User: A leucine at the very end of the target chain lies in this nanobody's binding site. What surrounds it? The target is barrier-to-autointegration factor 1 from Nematostella vectensis, and both chains are numbered sequentially.

Target: MTTKKHENFVGEPMGRKAVDKVPGIGPEHKKELERKGIHYAHQLLGEYLVCNMDKGKFGDYIMRIGANNKEKNGCFEAMKGWCDEHL

Starting nanobody: QVQLVESGGGLVQAGGSLRLSCAASGYTRSARVFGWFRQAPGKEREGVAAMITSSDLPLYADSVKGRFTISRDKGKNTVYLQMDSLKPEDTATYYCAAGGKSDIGIGFGHWGQGTQVTVSS

Model: That leucine, Leu87, borders a largely helical surface that includes Leu45 and Leu49, with Asn52 and Met53 in a loop. The nanobody meets it with all three CDRs and part of its framework. However believable, the structures and binding effects here are computed, not measured. Each step is compared with the parent sequence, the best design up to that point.

User: What do Gly105→Phe and Phe108→Met do together in CDR3?

Model: They make a much poorer predicted binder. In the parent sequence, Gly105 grazes the target's Lys80 and Asp84, while Phe108 rests on its Asn52 and Met53 and forms a backbone hydrogen bond to Asn52. The mutant has no reliable pose, so neither mutation can be singled out.

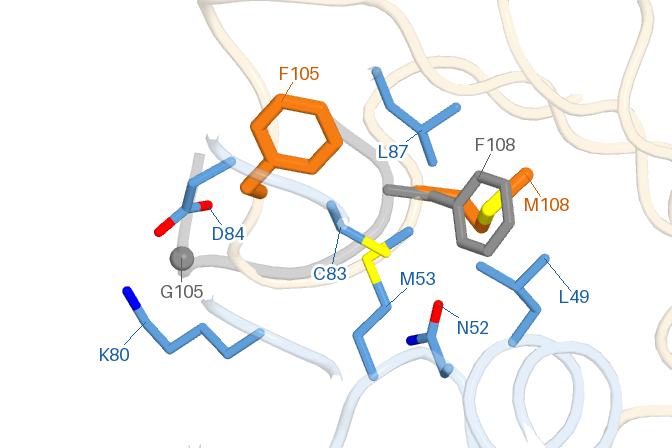
Gly105→Phe and Phe108→Met near the target's Asn52, Met53, Lys80 and Asp84, with old side chains gray, new ones orange and target residues blue. Only one of the repeated predictions is pictured each time, with dashes for its possible hydrogen bonds; some don't hold up in repeat predictions, and the text doesn't count them.

User: And Ala31→Val, in CDR1?

Model: The predicted effect is positive, and this becomes the parent sequence. Neither residue steadily touches the target, so the benefit is probably indirect. The binder's Lys101 gains a hydrogen bond to the backbone of target Asp84, and its Gly105 a backbone hydrogen bond to Tyr48, although framework Trp111 leaves Asn52.

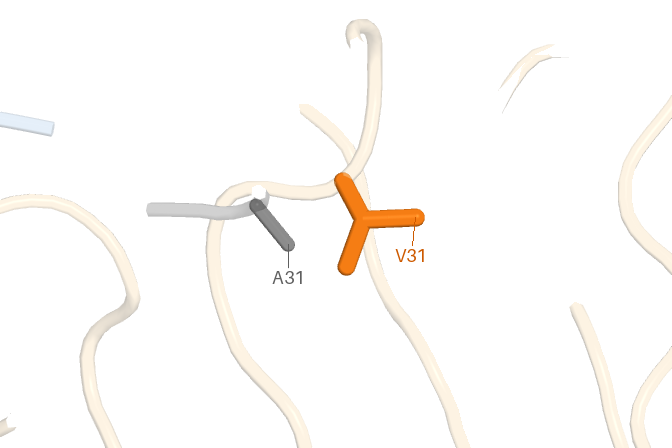
Ala31→Val, with no target residue close enough to draw.

User: What about Lys101→Asn, in CDR3?

Model: The result is a far poorer predicted binder. Lysine hydrogen-bonds to the backbone of the target's Asp84 and Leu87, whereas asparagine, probably too short, makes no lasting contact. The binder's Arg32 also loses its hydrogen bond to Leu87, and Ile104 comes off target Lys80 and Cys83.

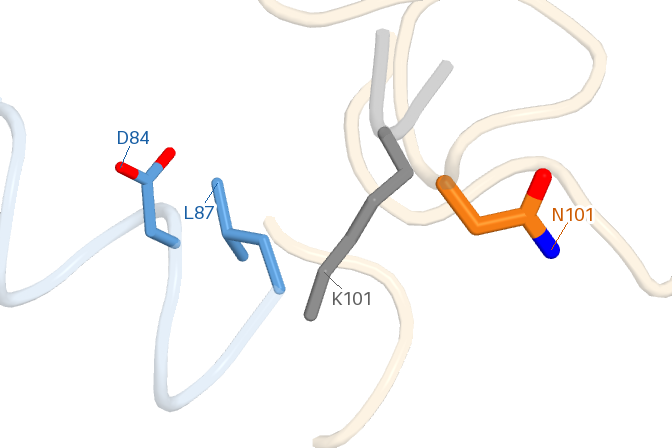
Lys101→Asn beside the target's Asp84 and Leu87.

User: How does Ile52→Tyr fare in CDR2?

Model: Its predicted effect is strongly negative. Isoleucine nestles against the target's Leu49 and Leu87. Tyrosine keeps Leu87 but trades Leu49 for Leu45 and Trp82, suggesting that a large ring fits this hydrophobic patch less well.

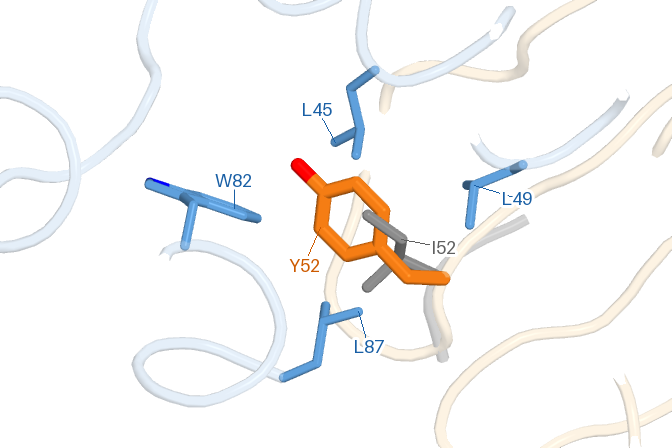
Ile52→Tyr among the target's Leu45, Leu49, Trp82 and Leu87.

User: What happens with Lys101→Met?

Model: It is a much poorer predicted binder. Methionine loses the same contacts as asparagine, including those made by the binder's Arg32 and Ile104. It has length but no amino group, so the target backbone seems to need both reach and a hydrogen-bond donor.

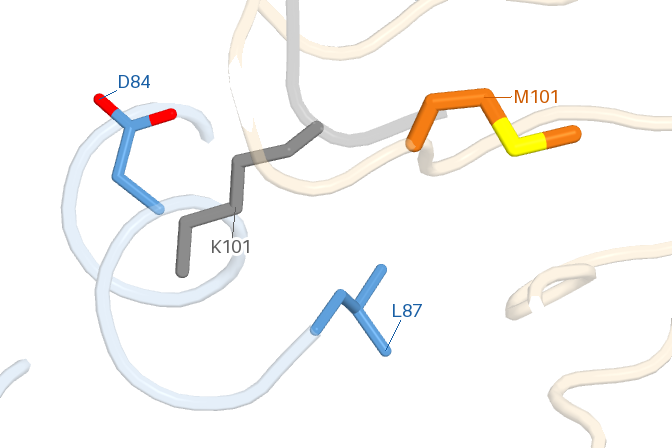
Lys101→Met beside the target's Asp84 and Leu87.

User: And Phe108→Ile?

Model: The predicted effect is large and negative. The backbone hydrogen bond to target Asn52 survives, but the packing against Asn52 and Met53 goes, as do the binder's Arg32 bond to Leu87 and Ile104 contact with Lys80. Being hydrophobic is apparently not enough here.

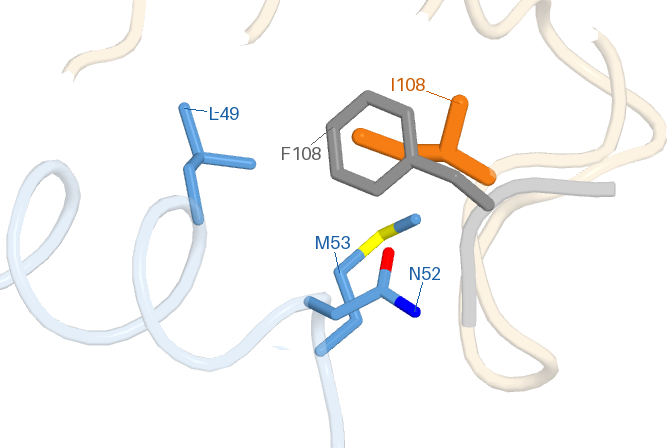
Phe108→Ile near the target's Leu49, Asn52 and Met53.

User: What does Phe108→Gln do?

Model: It gives a far poorer predicted binder. The flexible, polar glutamine keeps none of the ring's contacts. The binder's Lys101 also lets go of Leu87, and Ile104 of Lys80 and Cys83, which suggests that Phe108 helps position the whole loop.

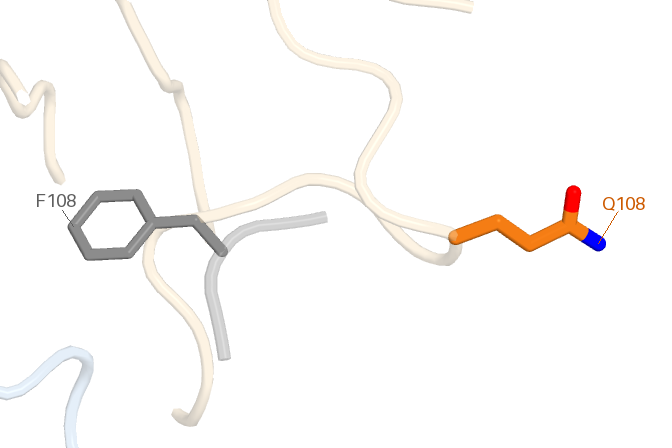
Phe108→Gln, with the old binder overlaid on the new pose and no target residue close enough to draw.

User: How about Arg32→Gln in CDR1 with Asp103→Leu in CDR3?

Model: Together their predicted effect is strongly negative. Glutamine preserves arginine's hydrogen bond and packing with target Leu87, while leucine loses aspartate's faint contact with Met53. The binder's Lys101 now leans on Leu87, but Ile104 leaves Cys83 and Leu87, and Gly105 loses its bond to Tyr48. CDR3 seems to shift, though either mutation could be responsible.

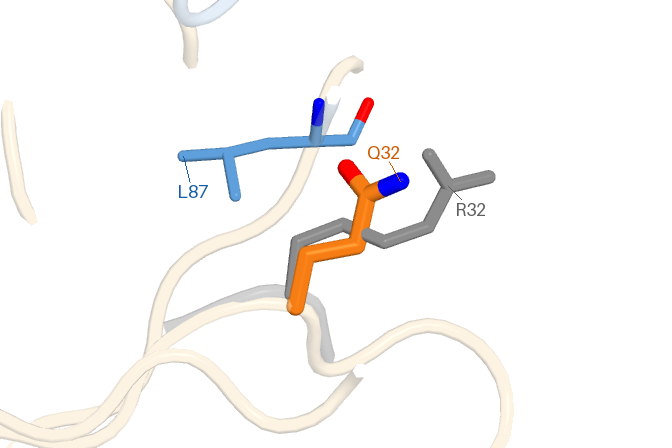
Arg32→Gln beside the target's Leu87.

User: And Thr28→Tyr, in CDR1?

Model: Predicted binding is about the same, so the parent sequence stays. Neither residue makes steady contact with the target, which probably explains why the extra bulk matters so little.

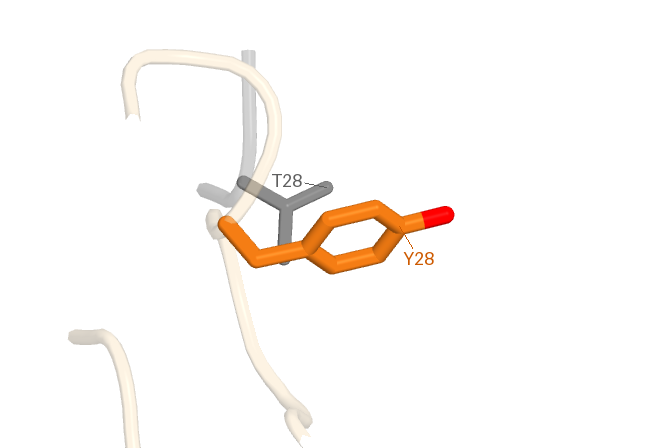
Thr28→Tyr, with no target residue close enough to draw.

User: What of Asp56→Gly in CDR2 with Ile106→Lys in CDR3?

Model: The predicted effect is neutral, and the pair is not kept. Position 56 has no stable contact either way, and lysine at 106 only brushes the target's Asn52 and Met53, as isoleucine does.

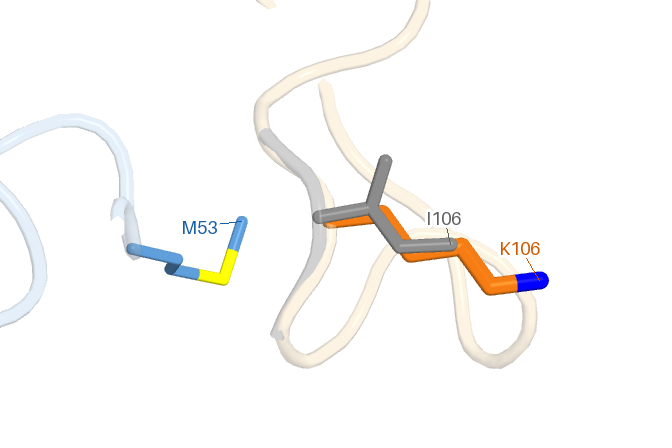
Ile106→Lys near the target's Met53.

User: What does Asp103→Ser do?

Model: It leaves predicted binding essentially unchanged and is not carried forward. The glancing contact with target Met53 disappears, so neither it nor aspartate's charge seems important.

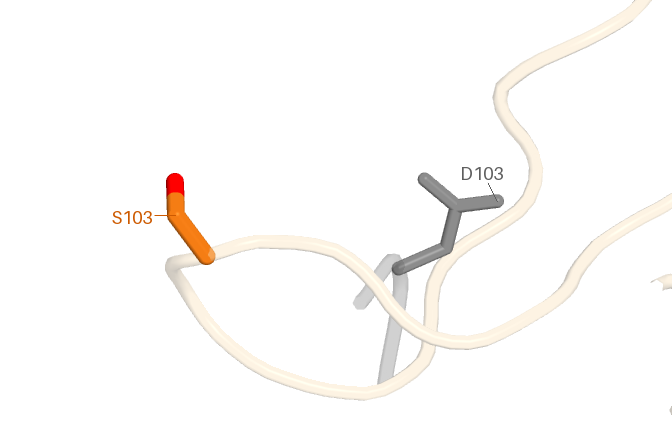
Asp103→Ser, with the old binder overlaid on the new pose and no target residue close enough to draw.

User: And Phe108→Thr?

Model: This is a much poorer predicted binder. Threonine, probably too small to replace the ring, only skims target Asn52, without the hydrogen bond or the Met53 packing. The binder's Lys101 again releases Leu87, and Ile104 releases Lys80 and Cys83.

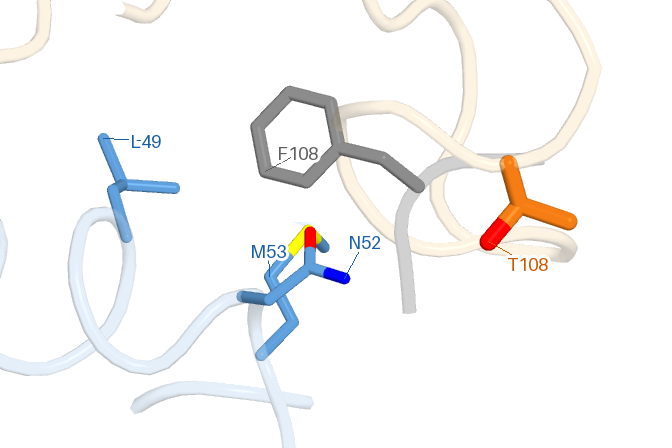
Phe108→Thr near the target's Leu49, Asn52 and Met53.

User: How does Gly105→Met fare?

Model: The predicted effect is negative. Glycine's backbone hydrogen bond to target Tyr48 gives way to a light touch on Asp84. The binder's Arg32 loses its bond to Leu87, and Ile104 slips off Lys80 and Asp84. A bulky side chain may keep the loop from lying close.

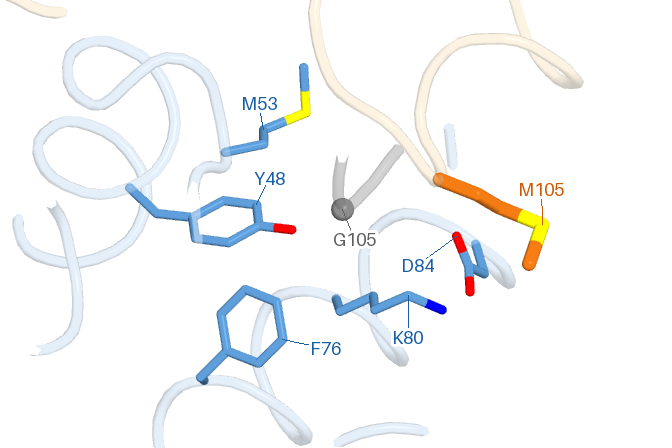
Gly105→Met near the target's Tyr48, Lys80 and Asp84.

User: What about Leu59→Ser in CDR2 with Gly99→Met in CDR3?

Model: They make a better predicted binder, which becomes the parent sequence. Serine keeps leucine's contact with target Gly46 but gives up Leu45. Methionine adds hydrophobic packing against target Met53, where glycine has no steady contact, and framework Lys65 gains a salt bridge to Glu47. These gains seem to outweigh the loss of the binder's Lys101 bond to Asp84 and Ile104 contacts with Lys80 and Asp84. Neither mutation can take the credit alone.

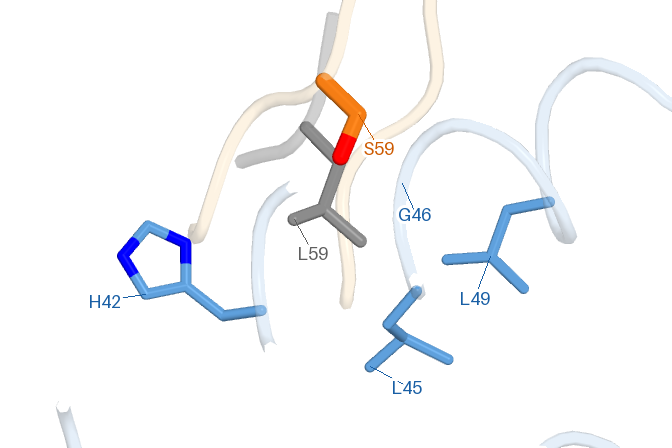
Leu59→Ser near the target's His42, Leu45, Gly46 and Leu49.

User: And Phe108→His?

Model: Its predicted effect is sharply negative. Histidine still lies against target Asn52, and the binder's Lys101 gains packing on Leu87, but the backbone hydrogen bond to Asn52 is gone. A smaller, more polar ring apparently cannot hold the loop as phenylalanine does.

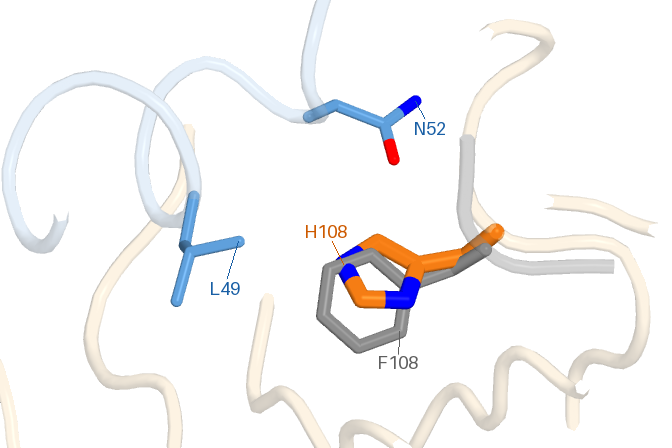
Phe108→His near the target's Leu49 and Asn52.

User: What does Ser59→Arg do?

Model: It yields a poorer predicted binder. Arginine keeps target Gly46 and adds both packing on His42 and a hydrogen bond to its backbone. However, the binder's Lys65 loses its salt bridge to Glu47, which may be worth more than the new contacts.

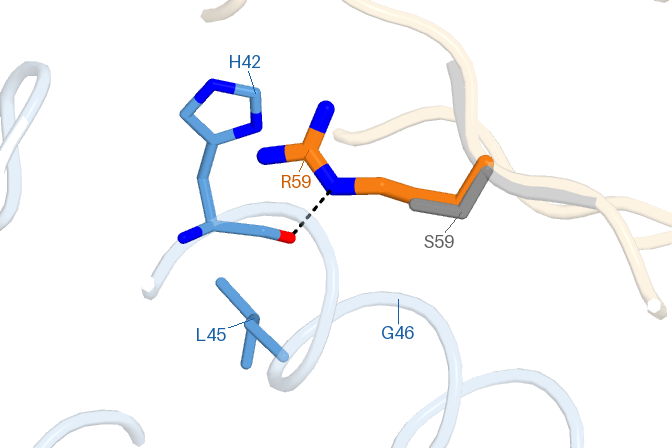
Ser59→Arg near the target's His42, Leu45 and Gly46.

User: How about Ile104→Lys with Phe108→Ile, both in CDR3?

Model: The predicted effect is strongly negative. The charged lysine abandons isoleucine's packing on target Cys83 and Leu87, and position 108 now only grazes Asn52. The binder's Ile106 settles onto Met53 and Leu87 without making up the loss. Phe108→Ile is damaging alone in an earlier step, so the lysine's share is unclear.

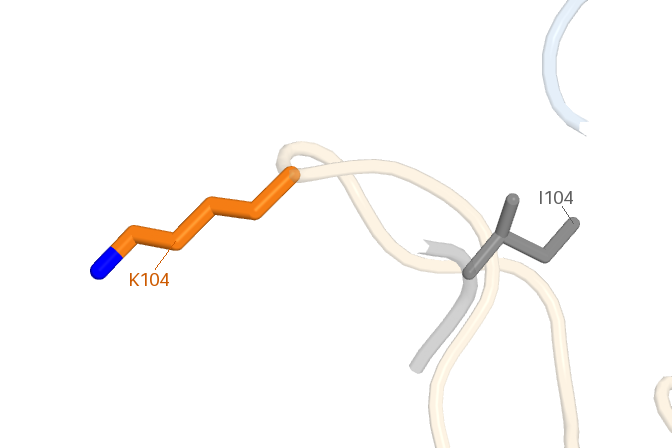
Ile104→Lys, with the old binder overlaid on the new pose and no target residue close enough to draw.

User: And Ile52→Thr with Phe108→Leu?

Model: That is a far poorer predicted binder. The smaller, more polar threonine keeps target Leu87 but loses Leu49, and leucine at 108 loses its hold on Asn52. Either loss could contribute.

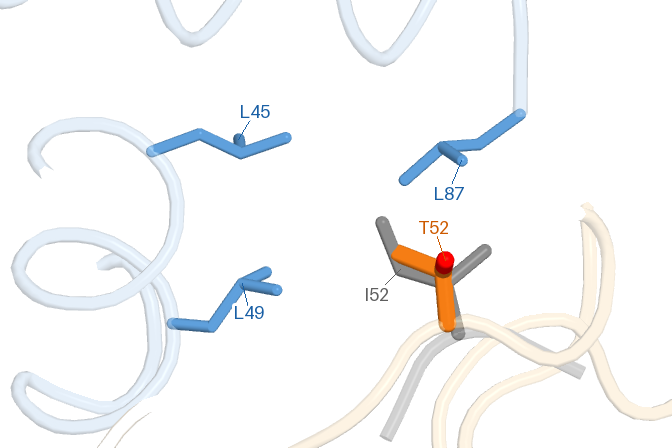
Ile52→Thr near the target's Leu45, Leu49 and Leu87.

User: Which design is best overall?

Model: The one carrying Ala31→Val, Leu59→Ser and Gly99→Met. It is a much better predicted binder than the start, with a confidently modelled interface.

Final nanobody: QVQLVESGGGLVQAGGSLRLSCAASGYTRSVRVFGWFRQAPGKEREGVAAMITSSDLPSYADSVKGRFTISRDKGKNTVYLQMDSLKPEDTATYYCAAMGKSDIGIGFGHWGQGTQVTVSS

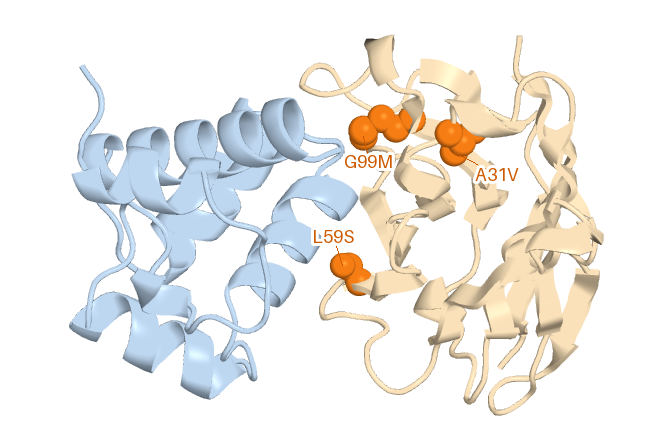
The final complex, with the target pale blue, the binder pale orange and side chains that differ from the start as orange spheres.

User: So what does this target want from a binder?

Model: The predictions favor a large, nonpolar ring against the target's Asn52, supplied by Phe108 along with a backbone hydrogen bond. Around target Leu87, they favor Lys101 as a long hydrogen-bond donor and the compact, hydrophobic Ile52, which also covers Leu49. The binder's Arg32 and Ile104 contact Leu87 too, though neither is changed alone.

Beyond that, the predictions favor valine at binder position 31, glycine at 105, and serine at 59 paired with methionine at 99, a combination that brings packing on target Met53 and a Lys65 salt bridge to Glu47. Binder positions 28, 56, 103 and 106 tolerate some change without gaining from it. They argue against replacing Phe108 or Lys101, and against tyrosine at 52, arginine at 59 or bulk at 105.